Lecture Notes: Antibody Side Chains at a Mixed Loop Surface on a NUDIX Domain-Containing Protein

The target is a NUDIX domain-containing protein from Mycoplasmatota, and the binder is an antibody Fv. The site poses a mixed chemical problem. Target Phe54 and Ile55 offer greasy surface, but charged residues surround them: Arg20, Asp52, Lys147, Arg150 and Glu151. Loop backbone is also exposed, with polar groups that seek partners. A binder must cover the grease without leaving charges and backbone unsatisfied.

No laboratory measurements are used here; structures and outcomes alike are computed predictions.

H: marks the binder's heavy chain and L: its light chain; residues without a prefix belong to the target. Numbering runs sequentially along each chain, not by an antibody scheme.

Target sequence: MEYLDIYDDERNKTGQTTTRGHITNKNNNLLAVFIVVFNHEGKMLIQKRSPDKFISPGVWDLSAGGAVLSGESSFQGAYREAMEEIGYRLDSTRKKPVFSEYYSTFIVDYYLAQTDWDLSKFKIQKEEVDEIKYCDLSEIETLMQKKLFREHSLNIIRLLFEINQNIKF

Starting design, the first template: VH: QVQLQQSGAELARPGASVKLSCKASGYTSNTNVTQWLKQRPGQGLEWIGAIGPGTGKTKFTQKFKDKATLTADKSSTTAYMQLSSLASEDSAVYYCARPEVGYFLLAYWGQGTTLTVSS VL: QAVVTQESALTTSPGETVTLTCRSSTGYVTFATYVNWVQEKPDHLFTGLIGGKSSRAPGVPARFSGSLIGDKAALIITGAQTEDEAIYFCALLIEGQLVFGGGTKLTVL

Folding the sequences together gives this model.
Amino acid sequence: MEYLDIYDDERNKTGQTTTRGHITNKNNNLLAVFIVVFNHEGKMLIQKRSPDKFISPGVWDLSAGGAVLSGESSFQGAYREAMEEIGYRLDSTRKKPVFSEYYSTFIVDYYLAQTDWDLSKFKIQKEEVDEIKYCDLSEIETLMQKKLFREHSLNIIRLLFEINQNIKF
Amino acid sequence: QVQLQQSGAELARPGASVKLSCKASGYTSNTNVTQWLKQRPGQGLEWIGAIGPGTGKTKFTQKFKDKATLTADKSSTTAYMQLSSLASEDSAVYYCARPEVGYFLLAYWGQGTTLTVSS
Amino acid sequence: QAVVTQESALTTSPGETVTLTCRSSTGYVTFATYVNWVQEKPDHLFTGLIGGKSSRAPGVPARFSGSLIGDKAALIITGAQTEDEAIYFCALLIEGQLVFGGGTKLTVL
Repeated sequence: MEYLDIYDDERNKTGQTTTRGHITNKNNNLLAVFIVVFNHEGKMLIQKRSPDKFISPGVWDLSAGGAVLSGESSFQGAYREAMEEIGYRLDSTRKKPVFSEYYSTFIVDYYLAQTDWDLSKFKIQKEEVDEIKYCDLSEIETLMQKKLFREHSLNIIRLLFEINQNIKF
Repeated sequence: QVQLQQSGAELARPGASVKLSCKASGYTSNTNVTQWLKQRPGQGLEWIGAIGPGTGKTKFTQKFKDKATLTADKSSTTAYMQLSSLASEDSAVYYCARPEVGYFLLAYWGQGTTLTVSS
Repeated sequence: QAVVTQESALTTSPGETVTLTCRSSTGYVTFATYVNWVQEKPDHLFTGLIGGKSSRAPGVPARFSGSLIGDKAALIITGAQTEDEAIYFCALLIEGQLVFGGGTKLTVL
């Protein structure tokens, strides 16, 4: 059973833990991460969730992501999720997210990476990930319009592409 | 055109076991998760559990962990639920449900299988 | 042990807007609870209506919409029809399990 730390609205660990899927009250947050990988052509690596996933099976999503486990820092969670889901080793000298979202009951940190890997270098875990591909923004917008991309804000997707264009890694 | 066809009504004695089936057809997606639900007369729905047939992973409401066994045939898009140690409280209509691609955990429903447990 | 609470019954008239709510005893309903709305019509006819935040299942009329309001999920029927008379269930994903509310019986007079 996986345990998650509970954070207050100031990102401090409260000292309490819970299990995955637990609903928290206002001012009590779980921490999640997304890892977003771009290639040298400025295309985003997206993953198709396994058809066996209970949540959003067969739907496209960002490169990797998941909940930060109890005892992990945000970056440690991001590093673990990228390695587990797509076999990608995040740069451990860059431990800050490019931005964060604060929702009722969730904090979400976004990590960007740039790579020269073609698709064959990634090692997807078939229990979690069915398929990967590189997409530009318009292709992702089309998937979102068809309800084939996990429900992210379109403006967040656009921001990720803009950050990638303007930040050297 | 998506159809979930469940097996026919069952009559069983206390202490017996029964195996219910749910066959999916008409899907245009490759979504495979099958969920099982119980409804007793005049009562609401209870979620029993779900199976992902590719991995064989199952999830259950605690109440049903020792009551239900979920299996699936990957090639025929058929899911099965075996109920064991039947008692009168197991008399109910049992449903299977499957998702649509996207966000719909319970998009498509079978017609239900009535189970009657009588002494 | 999580409890999902819905209004037991609501009455409306054709053409009116009606809102059904769905609340969890354990906290806020968010997009992470994967709210699903299901309609039960006579003879045990179950149909999925809404999944995720607000996505309608294929073939569901546009008068059905979902939203998150405060700490609750809402099913909104804009311009109710007589055929909308049914029982409406919400289901929330809580700790890896779907938990159903008791259902709301909607009467359209």

In the starting model, H:Trp47, H:Ala50, H:Lys59, L:Leu93 and L:Leu98 pack on Phe54, while H:Gly54 and H:Thr55 make backbone hydrogen bonds to Asp52.

1. The first variant combines L:S55D in CDR-L2 with L:L98F in CDR-L3. It ranks level with the template, which stays as it is. L:Ser55 hydrogen-bonds to Glu151; L:Asp55 instead forms a salt bridge with Lys147, but sets a like charge near Glu151. That attraction and repulsion may roughly cancel. At position 98, leucine and phenylalanine both pack on Phe54.

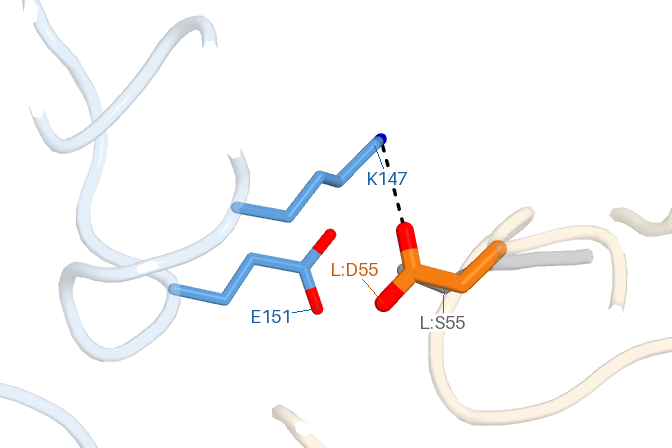
Close-up of L:S55D with target Lys147 and Glu151, showing the old side chain in gray, the new one in orange and the target's residues in blue. The close-ups each come from a single predicted structure, whose polar contacts are dashed; the text follows the consensus of the predictions, so the two can differ.

2. Four edits come together: H:V33I in CDR-H1, and L:L93Q, L:I94N and L:G96S in CDR-L3. The modelled interface improves, and all four enter the template. H:Val33 packs on Asp52, whereas H:Ile33 packs on Phe54. L:Gln93 keeps the leucine's packing on Phe54 and Ile55 and adds a hydrogen bond to the backbone of Phe54. L:Ile94 has no steady contact; L:Asn94 packs on Gly21 and bonds to its backbone. L:Ser96 only grazes the target. L:Glu95 gains a salt bridge with Arg20, though H:Tyr103 loses contacts with Arg150 and Glu151. Amide side chains probably suit this exposed backbone better than hydrocarbons, but the edits' shares are unknown.

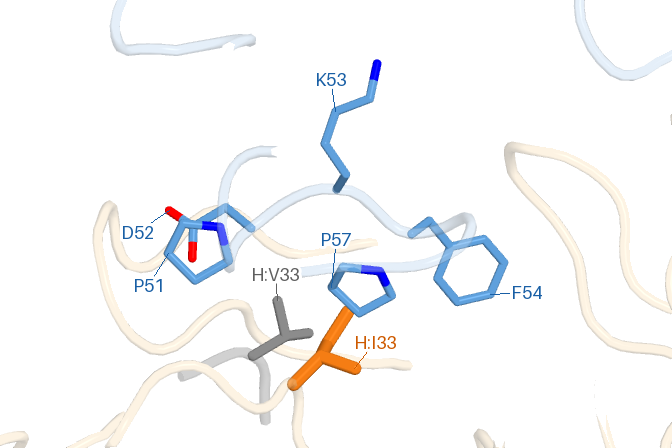
Close-up of H:V33I with target Pro51, Asp52, Lys53, Phe54 and Pro57.

3. L:Y28A and L:F31M both fall in CDR-L1. Together they leave the ranking essentially unchanged, so the template stands. L:Tyr28 has no steady contact in this template, and L:Ala28 merely brushes Ile23 and Ser104. L:Phe31 packs on Phe106, while L:Met31 packs on Tyr103. Exchanging one nonpolar contact for another may explain the small effect.

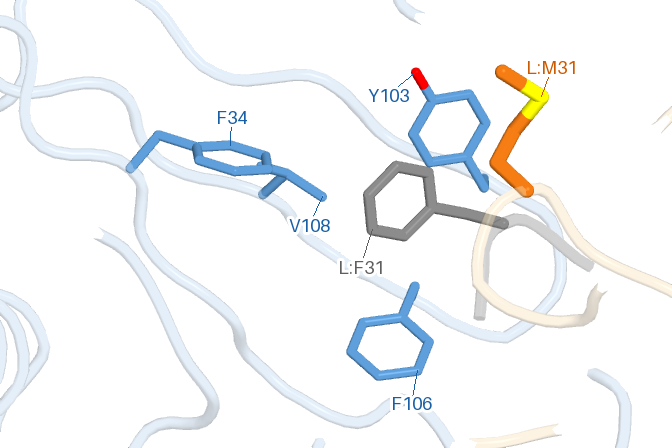
Close-up of L:F31M with target Phe34, Tyr103, Phe106 and Val108.

4. L:Y28A returns, now beside L:E95D in CDR-L3. Predicted binding is about equal, and neither edit is kept. L:Asp95 preserves both the packing on Arg20 and the salt bridge with it, plausibly because the negative charge is unchanged. L:Ala28 again makes only slight contact, and L:Ala2 gains packing on Ile23.

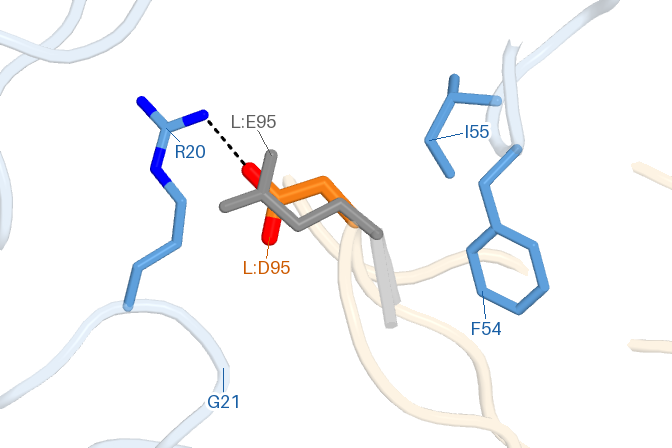
Close-up of L:E95D with target Arg20, Gly21, Phe54 and Ile55.

5. This variant pairs H:G54K in CDR-H2 with L:F31M. It is expected to be a stronger binder than the template, and both edits carry forward. H:Gly54 makes a backbone hydrogen bond to Asp52. H:Lys54 keeps it, packs on Pro51 and forms a salt bridge with Asp130, a favorable match of opposite charges. L:Met31 again exchanges Phe106 for Tyr103. H:Pro53 gains packing on Pro51 and Asp52, and L:Lys53 gains a side-chain hydrogen bond to the backbone of Glu151. The lysine is a likely contributor, but the pair is not separated.

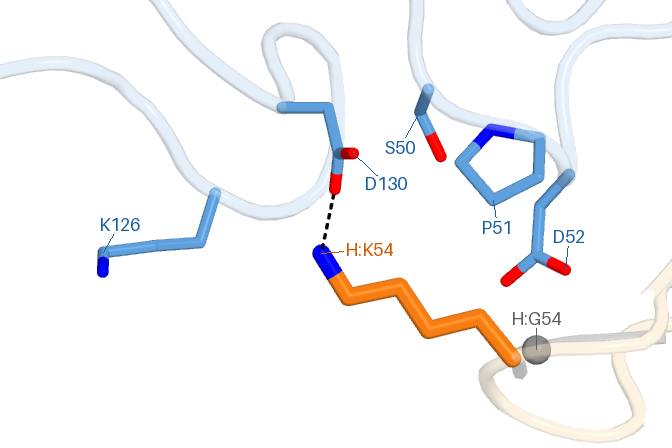
Close-up of H:G54K with target Ser50, Pro51, Asp52, Lys126 and Asp130.

6. H:P53F in CDR-H2 joins L:G51L in the light-chain framework. The variant ranks worse, and the template is retained. H:Pro53 packs on Pro51 and Asp52; H:Phe53 gives up that packing for a backbone hydrogen bond to Asp52. L:Gly51 scarcely meets Glu151, and L:Leu51 has no steady contact. H:Asn32 gains contacts with Pro51, but L:Lys53 loses its hydrogen bonds to Glu151 and L:Thr30 loses one to Thr105. The larger phenylalanine may fit less well than proline here, though either edit could contribute.

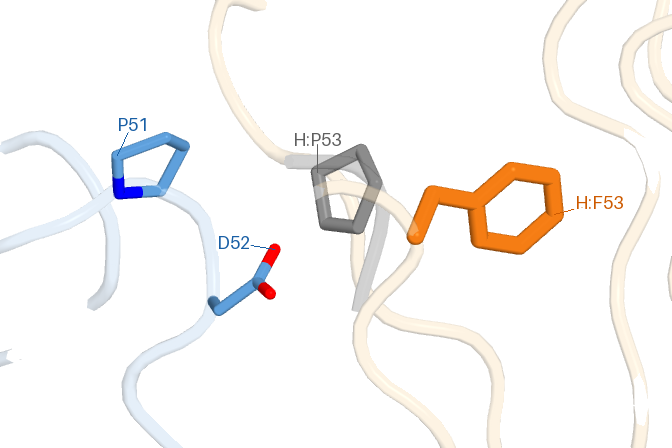
Close-up of H:P53F with target Pro51 and Asp52.

7. Here H:T55P in CDR-H2 accompanies L:Y28R in CDR-L1. The modelled interface deteriorates sharply, and neither edit is adopted. H:Thr55 holds Asp52 through packing and both backbone and side-chain hydrogen bonds; H:Pro55 has no steady contact. Proline lacks threonine's hydroxyl, which probably matters. L:Arg28 keeps the packing on Lys26 and adds hydrogen bonds to Thr24 and Ser104, yet these gains do not rescue the pair. The salt bridge from H:Lys54 to Asp130 also disappears.

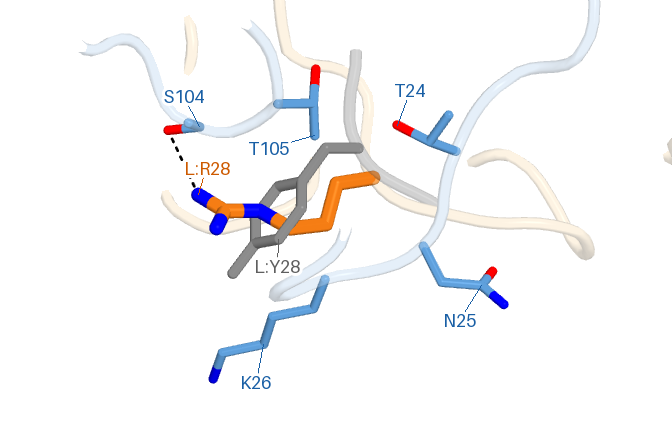
Close-up of L:Y28R with target Thr24, Asn25, Lys26, Ser104 and Thr105.

8. Three edits are tested: H:G102T in CDR-H3, L:S55R in CDR-L2 and L:E95Y in CDR-L3. The result is inferior by the score, so the template holds. L:Tyr95 packs on Arg20 and Ile55, but cannot replace the glutamate's salt bridge with Arg20. L:Arg55 gains a salt bridge with Glu151 while sitting near the like charge of Lys147. H:Thr102 packs on Val59, which H:Gly102 only grazes. Losing the negative charge at position 95 is a plausible cost, not an isolated one.

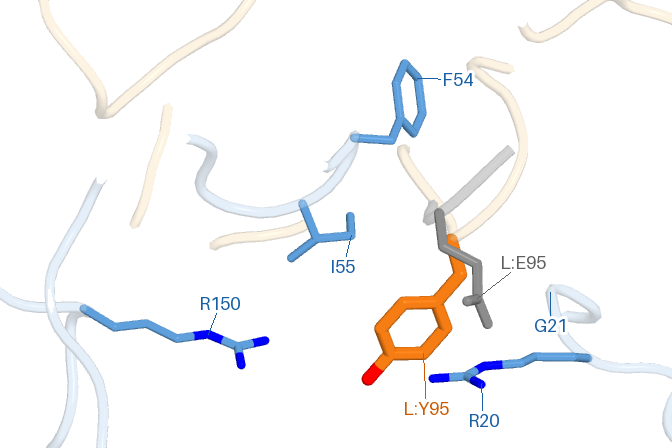
Close-up of L:E95Y with target Arg20, Gly21, Phe54, Ile55 and Arg150.

9. H:G52S in CDR-H2 and H:L105T in CDR-H3 make up this variant. Predicted binding is weaker, and the template does not change. H:Ser52, like the glycine, makes only marginal contact. H:Leu105 packs on Phe54, but H:Thr105 has no steady partner; the smaller, more polar side chain is probably less suited to an aromatic surface. H:Pro53 also loses its packing, and H:Lys54 its backbone hydrogen bond to Asp52, so the blame cannot be assigned to one edit.

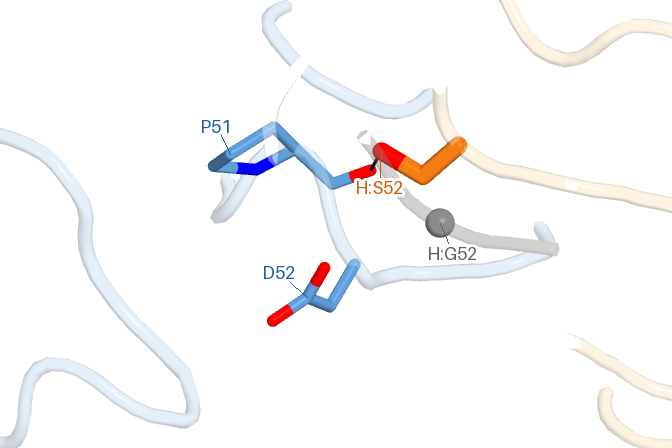
Close-up of H:G52S with target Pro51 and Asp52.

10. H:V101T and H:Y103N alter CDR-H3, while L:Y28W alters CDR-L1. This variant ranks better than the template and replaces it, with all three edits kept. H:Val101 packs on Leu148; H:Thr101 packs on Lys147 and hydrogen-bonds to its backbone. H:Tyr103 packs on Lys147 and Glu151, whereas H:Asn103 bonds to the backbones of Lys147 and Phe149. H:Glu100 gains a salt bridge with Lys147, and H:Leu105 shifts from Phe54 to Pro57. L:Trp28 trades packing on Lys26 for a faint touch on Ile23. Polar side chains on exposed backbone may account for the gain, but the edits are not separated.

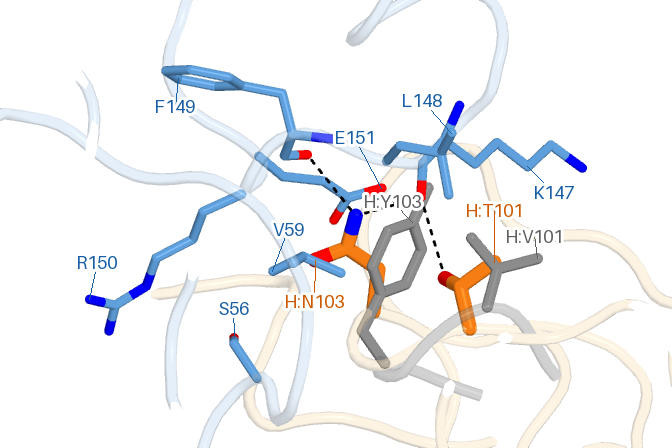
Close-up of H:Y103N and H:V101T with target Ser56, Val59, Lys147, Leu148, Phe149, Arg150 and Glu151.

11. This variant brings H:N30T in CDR-H1, H:T101V in CDR-H3, L:W28Y in CDR-L1 and L:S96G in CDR-L3. It is expected to be a weaker binder, and the template remains. H:Val101 still packs on Lys147 but cannot make threonine's side-chain hydrogen bond. H:Glu100 loses its salt bridge, and H:Asn103 exchanges the backbones of Lys147 and Phe149 for that of Ser56. L:Tyr28 regains packing on Lys26. Neither residue at H:30 has a steady contact, and L:96 stays marginal. The lost polar contacts in CDR-H3 offer a plausible reason.

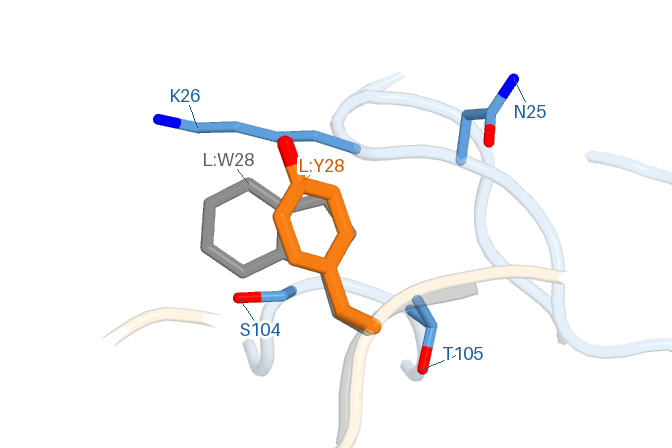
Close-up of L:W28Y with target Asn25, Lys26, Ser104 and Thr105.

12. H:L105F in CDR-H3 is combined with L:M31F and L:T33I in CDR-L1. The ranking barely moves, and the template is unchanged. H:Leu105 packs on Pro57, but H:Phe105 has no steady contact. L:Met31 has none in this template; L:Phe31 packs on Phe34, Tyr103 and Val108. L:Ile33 just reaches Ile23. H:Asn103 loses its bond to the backbone of Lys147. New nonpolar contacts may offset these losses.

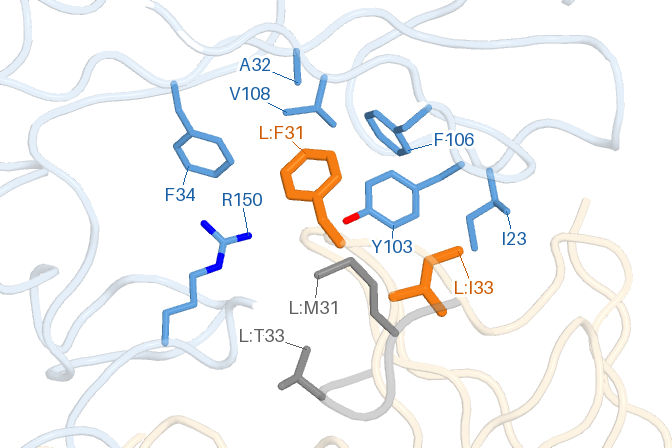
Close-up of L:M31F and L:T33I with target Ile23, Ala32, Phe34, Tyr103, Phe106, Val108 and Arg150, with the old binder laid onto the new pose.

13. Two CDR-H2 edits, H:P53F and H:K59E, join L:M31F. The variant ranks far worse, and none of the three is kept. H:Phe53 again loses proline's packing on Pro51 and Asp52. H:Lys59 packs on Phe54, while H:Glu59 finds no steady contact; its negative charge is probably a poor match for that aromatic ring. L:Phe31 gains several nonpolar partners, including Phe34 and Phe106, without compensating. The two heavy-chain edits cannot be told apart here.

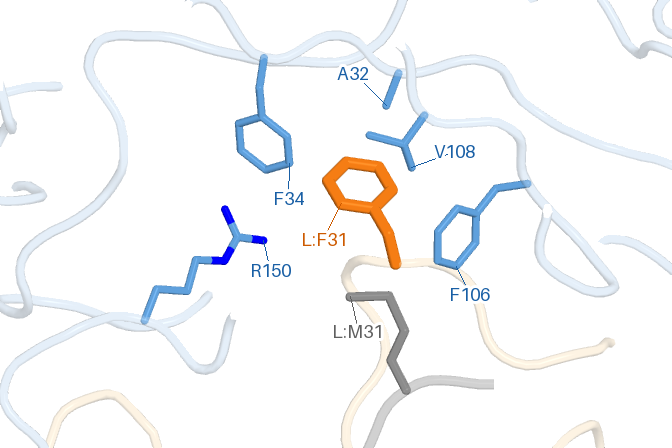
Close-up of L:M31F with target Ala32, Phe34, Phe106, Val108 and Arg150, with the old binder laid onto the new pose.

14. All three edits are in the light chain: L:M31F, L:T33I and L:K53M, the last in CDR-L2. There is no clear change in predicted binding, so the template stays. L:Phe31 packs on Tyr103 and L:Ile33 on Glu151. L:Met53 loses the lysine's packing on Glu151 but keeps the backbone hydrogen bond to it, which may limit the cost.

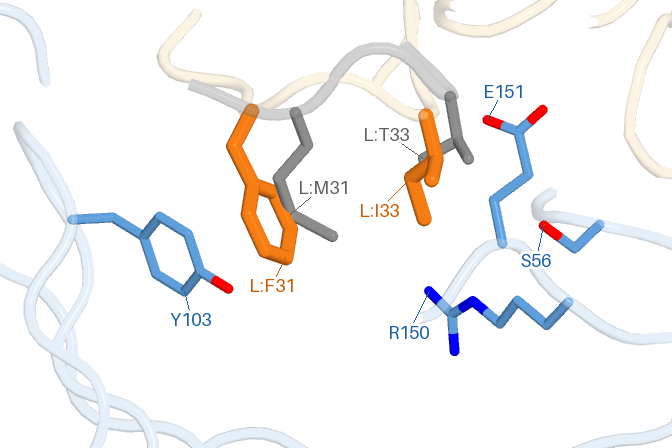
Close-up of L:M31F and L:T33I with target Ser56, Tyr103, Arg150 and Glu151.

15. H:K59F in CDR-H2 meets H:G102F in CDR-H3. Predicted binding is much weaker, and the template is kept. H:Phe59 still packs on Phe54, and H:Phe102 gains packing on Ser56, Val59, Lys147 and Glu151. Yet H:Thr101 loses its contacts with Lys147, and H:Glu100 its salt bridge. The bulk of H:Phe102 may disturb its neighbors, although the pair leaves the cause open.

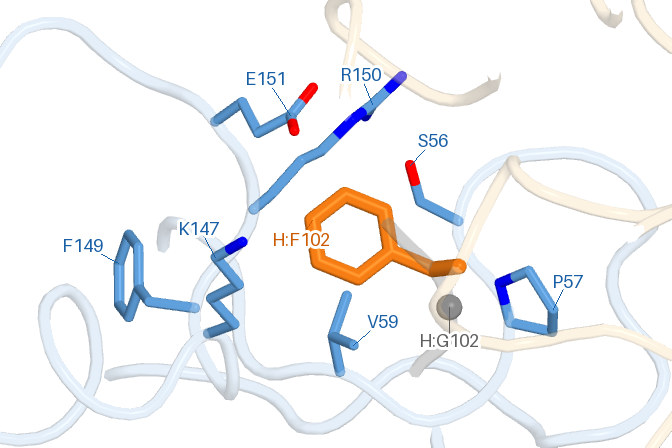
Close-up of H:G102F with target Ser56, Pro57, Val59, Lys147, Phe149, Arg150 and Glu151.

16. H:K59E, H:L105F and L:M31F are tried together. The variant ranks worse than the template, which stands. H:Glu59 and H:Phe105 both lack steady contacts, while L:Phe31 packs on Phe34, Tyr103 and Val108. The salt bridge from H:Glu100 to Lys147 is lost. Trial 12 holds level with the same edits at H:105 and L:31, so H:Glu59 is the likelier problem, though L:T33I is absent here.

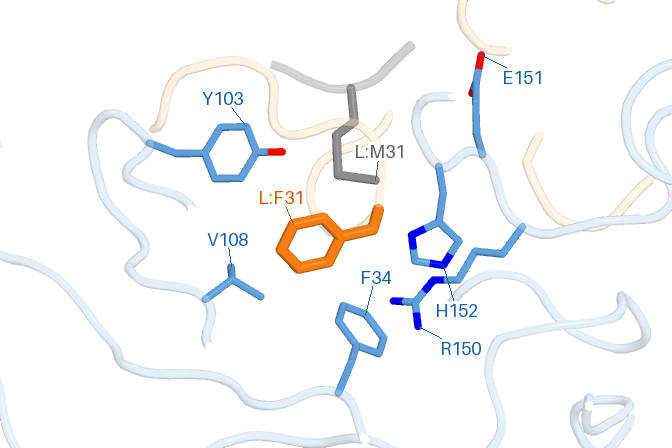
Close-up of L:M31F with target Phe34, Tyr103, Val108, Arg150, Glu151 and His152, with the old binder laid onto the new pose.

17. The edits are H:K59R, H:T101V, L:W28L and L:T33V. The modelled interface deteriorates, and the template is not replaced. H:Arg59 keeps the packing on Phe54 and adds a hydrogen bond to the backbone of Asp52. L:Leu28 packs on Ile23 and Thr24, and L:Val33 has no steady contact. H:Val101 packs on Lys147 and Leu148 but lacks threonine's hydrogen bond. As in trial 11, H:Glu100 loses its salt bridge and H:Asn103 its bonds to Lys147 and Phe149, a plausible reason for the decline.

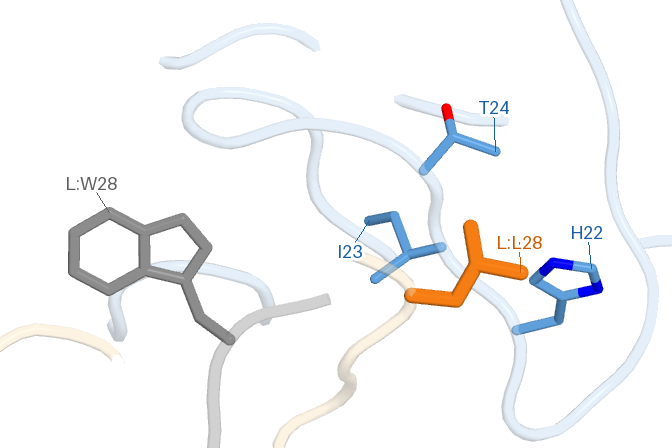
Close-up of L:W28L with target His22, Ile23 and Thr24, with the old binder laid onto the new pose.

The best design overall is the variant from trial 10, which ranks far better than the starting design. It carries H:V33I, H:G54K, H:V101T, H:Y103N, L:Y28W, L:F31M, L:L93Q, L:I94N and L:G96S.

Final design: VH: QVQLQQSGAELARPGASVKLSCKASGYTSNTNITQWLKQRPGQGLEWIGAIGPKTGKTKFTQKFKDKATLTADKSSTTAYMQLSSLASEDSAVYYCARPETGNFLLAYWGQGTTLTVSS VL: QAVVTQESALTTSPGETVTLTCRSSTGWVTMATYVNWVQEKPDHLFTGLIGGKSSRAPGVPARFSGSLIGDKAALIITGAQTEDEAIYFCALQNESQLVFGGGTKLTVL

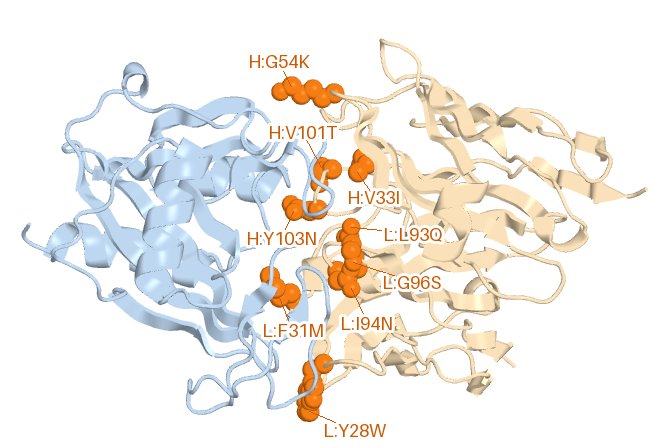
The whole final complex, with the target in pale blue, the binder in pale orange and the side chains that differ from the start as orange spheres.

What this target wants from a binder

The predictions favor nonpolar cover over Phe54, ringed by polar and charged partners. H:Ile33, H:Trp47 and H:Ala50 supply the cover, and H:Lys59 packs there too. Glutamate, phenylalanine and arginine at H:59 all appear only in variants that rank worse, so lysine is the cautious choice. At H:105, leucine is favored over threonine, though that comparison includes a second edit.

Around Pro51 and Asp52, the predictions favor compact H:Pro53, H:Lys54 reaching Asp130, and H:Thr55 with its hydrogen bonds. Phenylalanine at H:53 and proline at H:55 are best avoided, with the caution that neither was tested alone.

Near Lys147, the favored set is acidic H:Glu100, H:Thr101 and H:Asn103. Both returns to valine at H:101 accompany weaker predictions. In the light chain, L:Gln93 and L:Asn94 serve exposed backbone, and an acid at L:95 pairs with Arg20. L:31 appears more tolerant: methionine and phenylalanine both occur in variants that hold level.

The broad caution is against trading polar contacts for bulk: extra packing alone does not ensure a better prediction.